# Fitting a nanobody to a DUF523 domain protein

How do you cover a greasy patch of protein while satisfying the polar groups beside it? That is the problem posed by our target, a DUF523 domain-containing protein from Actinomycetota. Its site mixes valines, alanines and methionines, which invite close packing, with arginines and a glutamine, which need partners if they give up water.

Here is the target: MLVSACLLGVACNHKGLASATDAIAELGRRRRLVPVCPEVAGGLPTPRPAAEIQPDGTVRTAGGEDVTDAYQRGAAMAVSLARQMGVSEAVLKARSPSCGCHQVYDGTFGGTTVAGEGITARALRQAGVSVRSEEDLTEELSASLWPQTGRRYPEAPSGA

And here is the starting nanobody: QVQLQESGGGLEQPGGSLRLSCATSGVTGGTYTIGWYRQAPGKQRELVATFLFGNIPYYADFVEGRFTISRDNAKNTVYLQMNGLRPEDTAVYYCHALLIPPRGGYPEEYWGQGTQVTVSS

Folding the sequences together gives this model.
């Protein structure tokens, strides 16, 4: 299962922080998780300016820089990783311009969301990968639907 | 130029041990994943062990705790310690990397030349 790396405690979101949740920590006790950070894989720094998908389908930072190619490269890396690892499922960070699977921000940097997919979420779905958000996962964990067989994943990332 | 150079293969008896090395050079960007695949005669290439993003080790299920991946960043080298060798471990072992491009490129895979591991019956 691919998982957005920040949900696993890797400090790689645009602020250089993690977005770890108890739901993902519990999932890691039950499933083998493969971290993916499409924005870092596409060559974006950590930290980096916030970015949102524009109405024309481009991805721009709040300062107006076009970062679409970096997002597309990261999506290609995620698809390549899924193929290489034989993975058919992903849990991705909600509302991210890369990873959002139900909603993304509307490109105004005003906190408003619209229905849509992030660049990587779309690419993975088009490649036949089942994509969900960490928010979808909370209901499934409360029902104890996941197998109890995996190593814990990850250990806290080292700075080395 | 990116290069991956494997070494440490050879002939071993069942229950024996080998240590594979993969020396890397020419990597100017980051490494997204780096690790080991194998291919037995007439079979598809399969993952053995890799470091995932965040330097997290990942092992195929058939490893069953017998192999350990490690790295020495000062030497730009990744190792596979193989213990409890079985005849079914006989294969060519390849070093593999997914690289983070430094600028303007698509993600690239790199493969080493392979090193033969043979476990006699």
């Amino acid at each position: 299962m691919l998982v957005s790396a920040c949900l696993l405690g890797v400090a790689c979101n645009h602020k250089g922080l993690a977005s770890a949740t108890d739901a993902i920590a519990e999932l890691g006790r039950r499933r083998r998780l493969v971290p993916v950070c499409p924005e870092v894989a596409g060559g974006l720094p950590t930290p980096r300016p916030a970015a949102e998908i524009q109405p024309d389908g481009t991805v721009r930072t709040a300062g107006g820089e076009d970062v679409t190619d970096a997002y597309q490269r990261g999506a290609a890396m995620a698809v390549s990783l899924a193929r290489q690892m034989g993975v058919s499922e992903a849990v991705l960070k909600a509302r991210s311009p890369s990873c959002g699977c139900h909603q993304v921000y509307d490109g105004t940097f005003g906190g408003t969301t619209v229905a849509g997919e992030g660049i990587t979420a779309r690419a993975l779905r088009q490649a036949g990968v089942s994509v969900r958000s960490e928010e979808d996962l909370t209901e499934e964990l409360s029902a104890s639907l996941w197998p109890q067989t995996g190593r814990r994943y990850p250990e806290a990332p080292s700075g080395a | 130029q990116v290069q991956l150079q494997e070494s440490g293969g050879g002939l071993e008896q069942p229950g024996g041990s080998l240590r594979l090395s993969c020396a890397t050079s020419g990597v100017t960007g980051g490494t997204y994943t780096i690790g080991w695949y194998r291919q037995a005669p007439g079979k598809q290439r399969e993952l053995v062990a890799t470091f995932l993003f965040g330097n997290i080790p990942y092992y195929a299920d058939f490893v069953e705790g017998r192999f350990t991946i490690s790295r020495d960043n000062a030497k730009n080298t990744v190792y596979l310690q193989m213990n409890g060798l079985r005849p079914e471990d006989t294969a060519v072992y390849y070093c593999h990397a997914l690289l983070i491009p430094p600028r303007g490129g698509y993600p690239e895979e790199y493969w080493g030349q392979g090193t033969q591991v043979t476990v006699s019956s």

Residues are numbered sequentially along each chain, not by an antibody scheme. Every structure and binding effect here comes from a prediction model, not from the laboratory. Each step mutates the running best, initially this starting design.

## Leucine 98 to methionine

The predicted affinity conferred by leucine 98 to methionine roughly equals that of the running best. Both side chains reach from the binder's CDR3 loop to the target's Met77. One medium-sized hydrophobic group seems to stand in for another, and we keep the starting design.

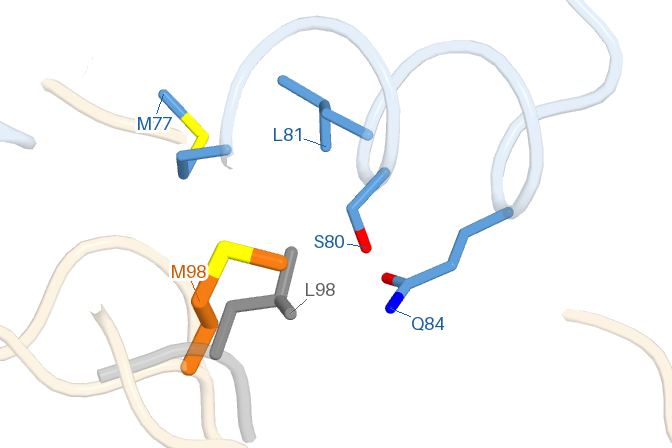
Leucine 98 to methionine, with the old side chain gray, the new one orange, and target Met77, Ser80, Leu81 and Gln84 blue. These views use one predicted model apiece and draw its polar contacts as dashes; the text follows the consensus of the predictions, so the two can differ.

## Leucine 52 to phenylalanine, phenylalanine 53 to leucine, proline 57 to threonine

Together, these CDR2 mutations have an unfavorable predicted effect on binding. Beforehand, binder Leu52 rests on target Val34 and Pro35, and binder Phe53 nestles among target Ala5, Val10, Cys12, Cys37 and Val40. The proline has no lasting contact. The variant cannot be placed reliably, so we can only suspect that shape matters here as well as greasiness.

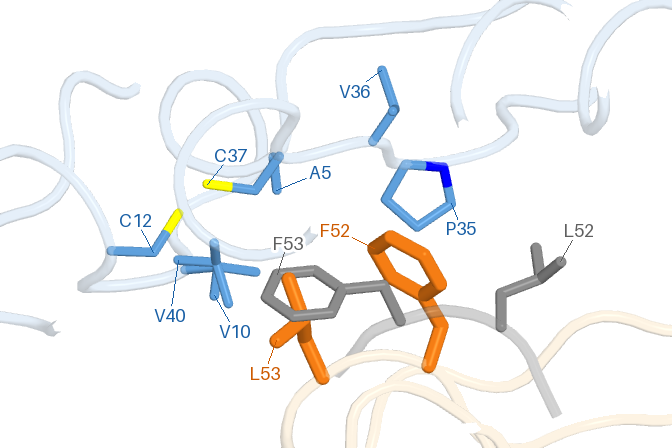
Leucine 52 to phenylalanine and phenylalanine 53 to leucine, near target Val10, Pro35 and Cys37.

## Phenylalanine 53 to leucine, glycine 54 to tryptophan, tyrosine 58 to glycine

Predicted binding after these mutations is reduced, and the geometry is uncertain. The binder gives up both the Phe53 ring and the Tyr58 ring, which lies against target Arg32, Val34 and Met85. A bulky tryptophan, at a position with no regular target contact, apparently cannot compensate, though we cannot divide the blame.

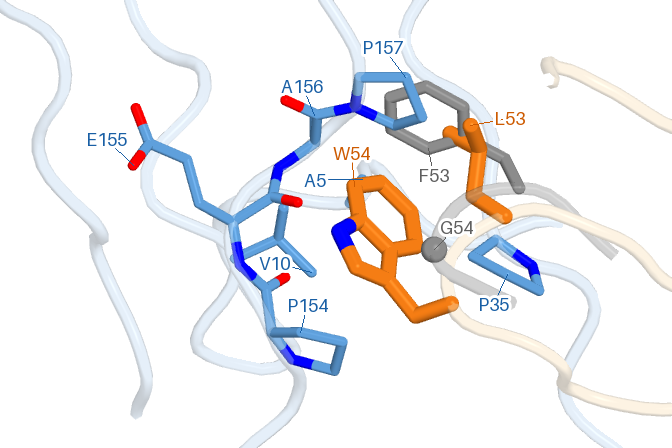
Phenylalanine 53 to leucine and glycine 54 to tryptophan, near target Ala5, Val10, Pro35 and Pro154.

## Leucine 52 to serine, proline 107 to threonine, glutamate 109 to leucine

In the presence of these mutations, modelled binding appears greatly diminished. No dependable complex emerges, but look at what is removed: the leucine's packing on target Val34 and Pro35, the proline's on target Met77, and the glutamate's hydrogen bond to target Gln84. Two greasy contacts turn polar and a polar one turns greasy, so any of them could be costly.

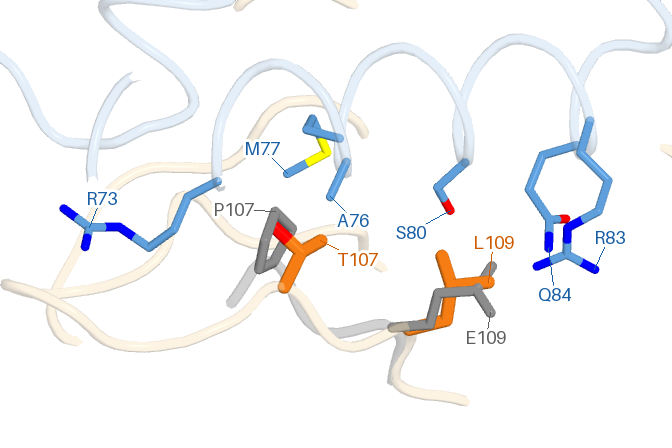
Proline 107 to threonine and glutamate 109 to leucine, laid onto the earlier pose beside target Met77 and Gln84.

## Histidine 96 to glutamine, leucine 98 to methionine, glycine 105 to aspartate

This variant brings a predicted gain in affinity, and all three mutations enter the running best. Binder position 96 still grazes target Gln84, and 98 still leans on target Met77. Position 105 trades a backbone hydrogen bond to target Arg73 for a light touch. The aspartate may attract that positive arginine, but the contacts show no clear cause, and this step singles out no mutation.

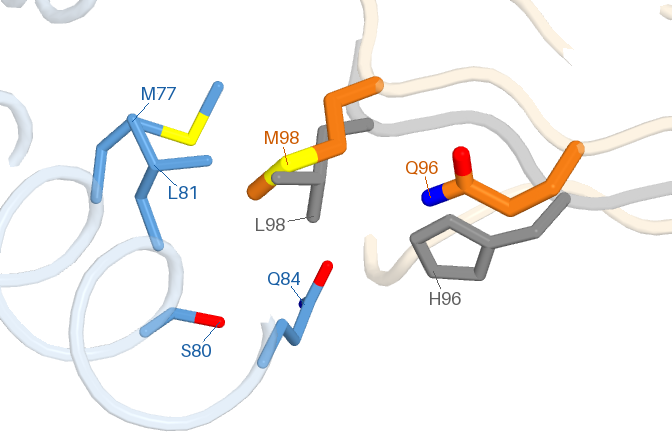
Leucine 98 to methionine and histidine 96 to glutamine, near target Met77, Ser80 and Gln84.

## Isoleucine 100 to phenylalanine

For isoleucine 100 to phenylalanine, the computed verdict is an impaired binder. The isoleucine only brushes target Val40 and Gly43, whereas the ring presses on target Val40 and Ala41, and binder Pro101 reaches target Gly42. Meanwhile, binder Tyr58 loses target Val34. Extra packing in one loop may come at the expense of the fit elsewhere.

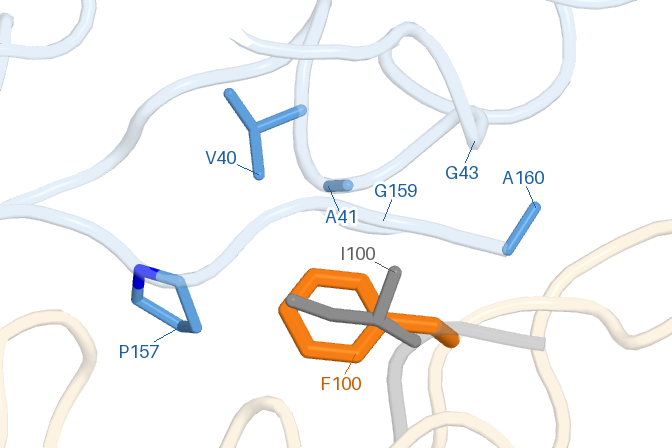
Isoleucine 100 to phenylalanine, near target Val40, Ala41 and Gly43.

## Tyrosine 58 to serine

The expected affinity with tyrosine 58 to serine falls far below that of the running best. The tyrosine spans target Arg32, Val34 and Met85, while the serine variant finds no convincing placement. Serine keeps a hydroxyl but lacks the reach and the broad aromatic face, which are probably what this surface needs.

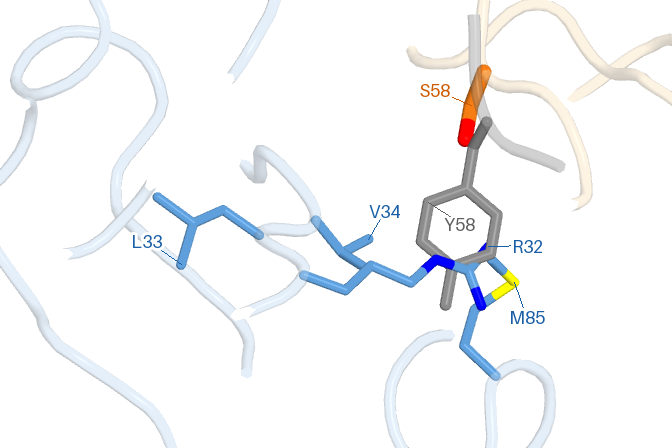
Tyrosine 58 to serine, near target Arg32, Val34 and Met85.

## Phenylalanine 53 to tyrosine, methionine 98 to tyrosine, glycine 104 to glutamate

The predicted effect of this trio is strongly unfavorable for binding. With no trustworthy structure, we have several suspects. Binder position 53 brings a hydroxyl into nonpolar surroundings, and 98 puts a rigid ring where a flexible chain meets target Met77. Losing the glycine may also disturb its backbone hydrogen bond to target Arg73.

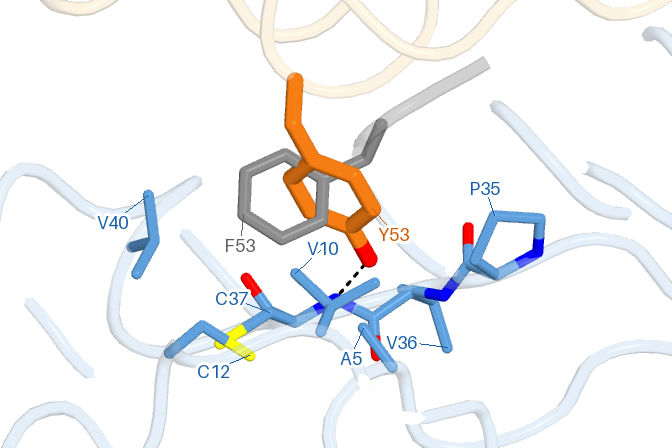
Phenylalanine 53 to tyrosine, near target Ala5, Val10, Cys12, Cys37 and Val40.

## Leucine 52 to isoleucine

Binding after leucine 52 to isoleucine is reduced, at least in prediction. The new side chain keeps target Pro35 and Met85 but loses Val34. Elsewhere, binder Tyr32 gains target Val36 and binder Pro107 gains target Ala76, without making up the difference. Since the two residues are isomers, branching next to the backbone probably fits this strand less well.

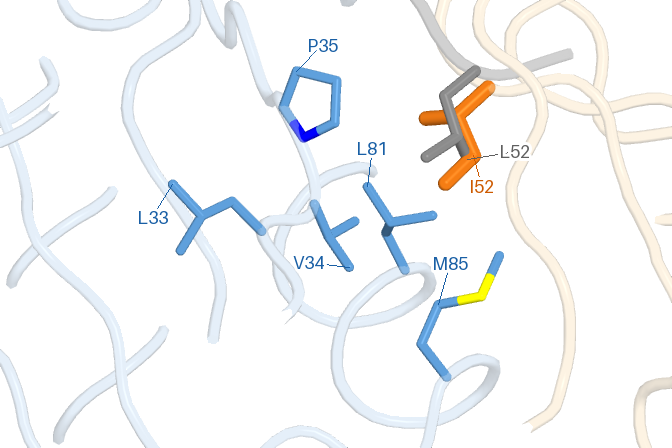
Leucine 52 to isoleucine, near target Val34, Pro35 and Met85.

## Threonine 33 to proline

With threonine 33 to proline, modelled binding appears enhanced, and this becomes the running best. Either residue only skims target Leu81, but the binder shifts on the target. Its Tyr32 gives up a hydrogen bond to the backbone of target Cys37, along with packing on target Ala41 and Met77. Binder Phe53 takes over those last two and adds target Val36. Proline restricts the backbone, so it may act indirectly, shaping CDR1 to favor this new seating.

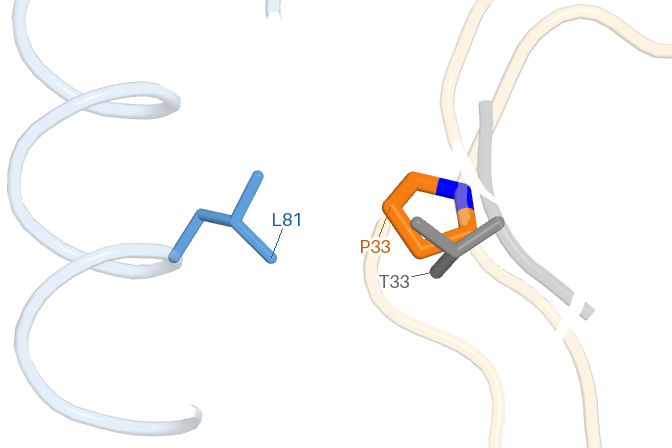
Threonine 33 to proline, beside target Leu81.

## Threonine 31 to glycine, leucine 52 to phenylalanine, leucine 99 to tryptophan

This variant comes out near parity in predicted affinity, so the running best stands. Binder Phe52 keeps target Val34 and Pro35 and adds Leu81 and Met85. However, binder Phe53 leaves target Val36, Ala41 and Met77 and picks up Ala5. The glycine stays marginal near target Val40, and the tryptophan loses the leucine's faint touch on target Met77. Gains and losses plausibly cancel.

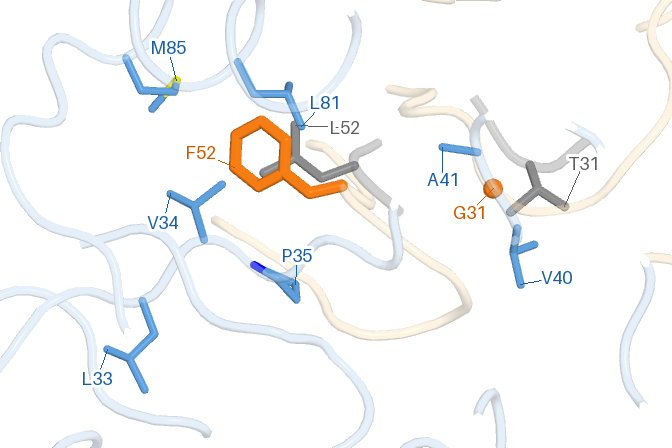
Leucine 52 to phenylalanine and threonine 31 to glycine, near target Val34, Val40, Leu81 and Met85.

## Phenylalanine 53 to leucine

For phenylalanine 53 to leucine alone, the computed verdict is a severely impaired binder. The ring sits among target Pro35, Val36, Ala41, Met77 and Leu81. Leucine reaches much the same neighbors, losing Pro35 and gaining Ala78. That exchange hardly explains so large a drop, but the smaller side chain may touch the walls without filling the space.

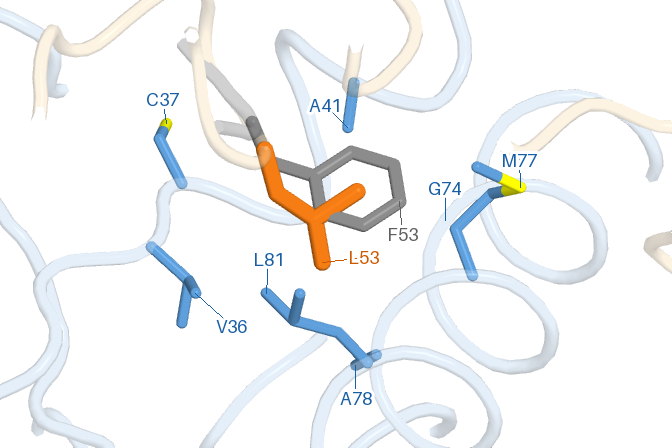
Phenylalanine 53 to leucine, with the old binder laid onto the new pose near target Val36, Ala41, Met77 and Leu81.

## Phenylalanine 53 to arginine

The predicted affinity conferred by phenylalanine 53 to arginine trails the running best by a wide margin. No reliable arrangement is found. The ring's target neighbors are all nonpolar, so an arginine in its place would presumably have to bury a charge without a partner.

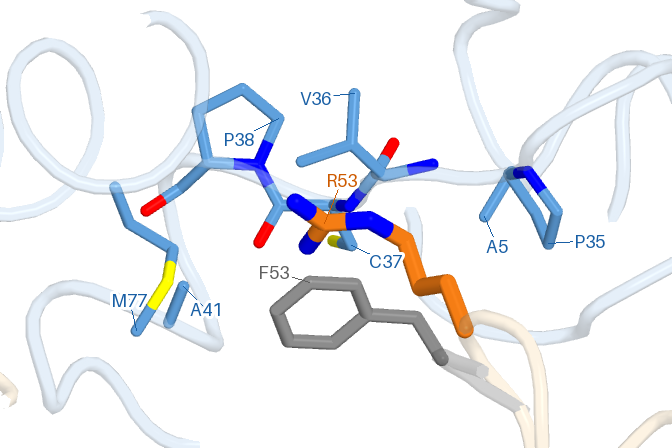
Phenylalanine 53 to arginine, laid onto the earlier pose near target Pro35, Val36, Ala41 and Met77.

## Threonine 31 to aspartate

Threonine 31 to aspartate has a favorable predicted effect on binding and joins the running best. Before and after, this CDR1 residue makes only glancing contact with target Val40. Longer-range electrostatics or loop shape could contribute, but the contacts do not explain the gain.

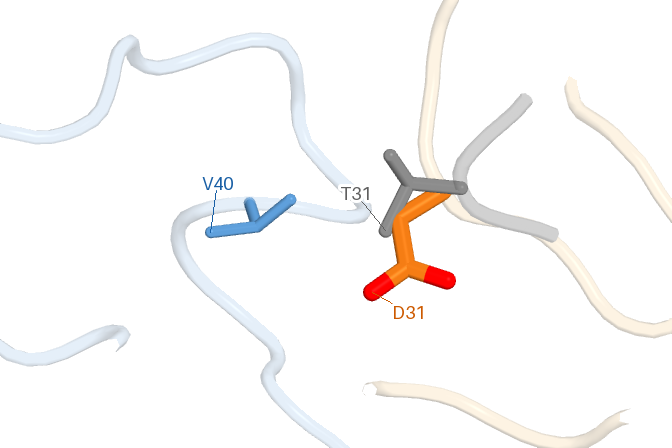
Threonine 31 to aspartate, beside target Val40.

## Aspartate 105 to glycine

Binding after aspartate 105 to glycine is predicted to be reduced, so the aspartate stays. In the running best it now forms a salt bridge with target Arg73, which glycine scarcely reaches. New packing of binder Tyr37 on target Gln84 does not compensate. This reversal isolates one member of the earlier triple mutation and suggests that the charge pair helps in the current pose.

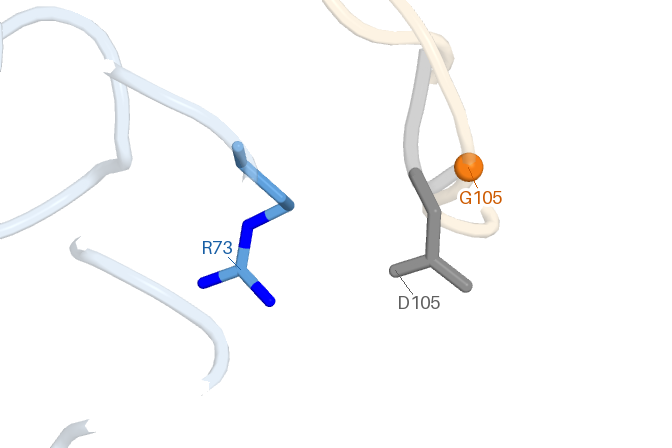
Aspartate 105 to glycine, beside target Arg73.

## Tyrosine 106 to threonine

In the presence of tyrosine 106 to threonine, modelled binding appears essentially unaffected, and the running best keeps its tyrosine. The ring lies on target Ala76, while threonine makes no persistent contact. This bit of aromatic packing seems to contribute little.

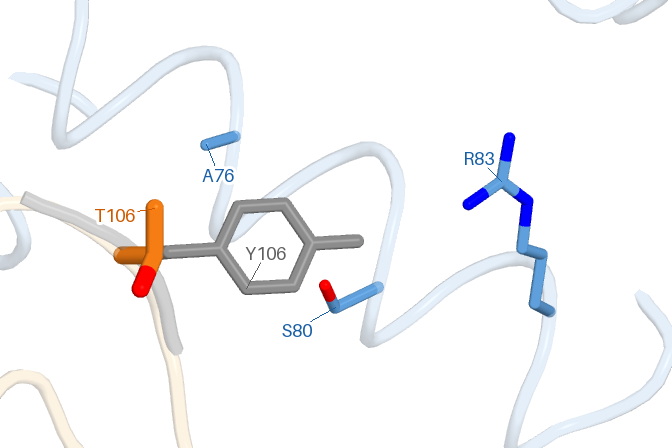
Tyrosine 106 to threonine, near target Ala76, Ser80 and Arg83.

## What this target wants

The overall best carries threonine 31 to aspartate, threonine 33 to proline, histidine 96 to glutamine, leucine 98 to methionine and glycine 105 to aspartate. Its predicted binding is far better than the starting design's, with moderate confidence in the modelled interface.

Here is its sequence: QVQLQESGGGLEQPGGSLRLSCATSGVTGGDYPIGWYRQAPGKQRELVATFLFGNIPYYADFVEGRFTISRDNAKNTVYLQMNGLRPEDTAVYYCQAMLIPPRGDYPEEYWGQGTQVTVSS

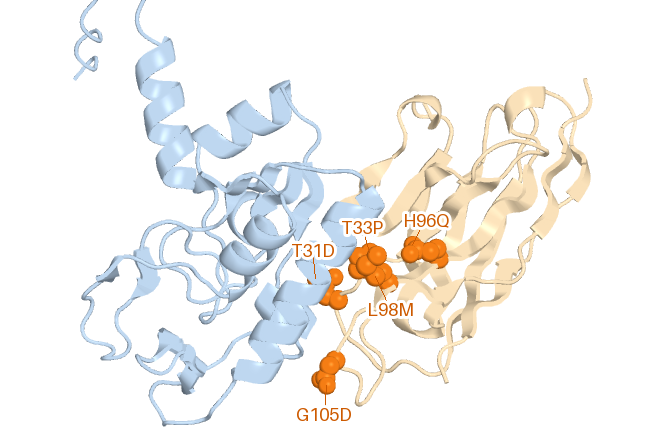
The whole final complex, with the target pale blue, the binder pale orange, and side chains that differ from the start as orange spheres.

The predictions favor a hydrophobic center built on the binder's CDR2. That means phenylalanine at 53, among target Pro35, Val36, Ala41, Met77 and Leu81; tyrosine at 58, against target Arg32 and Met85; and leucine at 52, on target Val34 and Pro35. They also favor proline at 33, apparently for how it seats the binder, and aspartate at 31, for reasons unclear. Binder Met98 and Pro107 cover target Met77, although leucine does about as well at 98 in the starting design.

Around that center, the favored design gives polar groups partners. Binder Asp105 pairs with target Arg73, binder Asp61 pairs with target Arg32, and binder Tyr37 and Gln96 hydrogen-bond to target Gln84. Of these, only Asp105 is tested alone.

The predictions disfavor leucine or arginine at binder position 53, a small residue at 58, isoleucine at 52, phenylalanine at 100 and loss of the acid at 105. Overall, they favor side chains whose shape and charge match the site over those that merely touch more of it.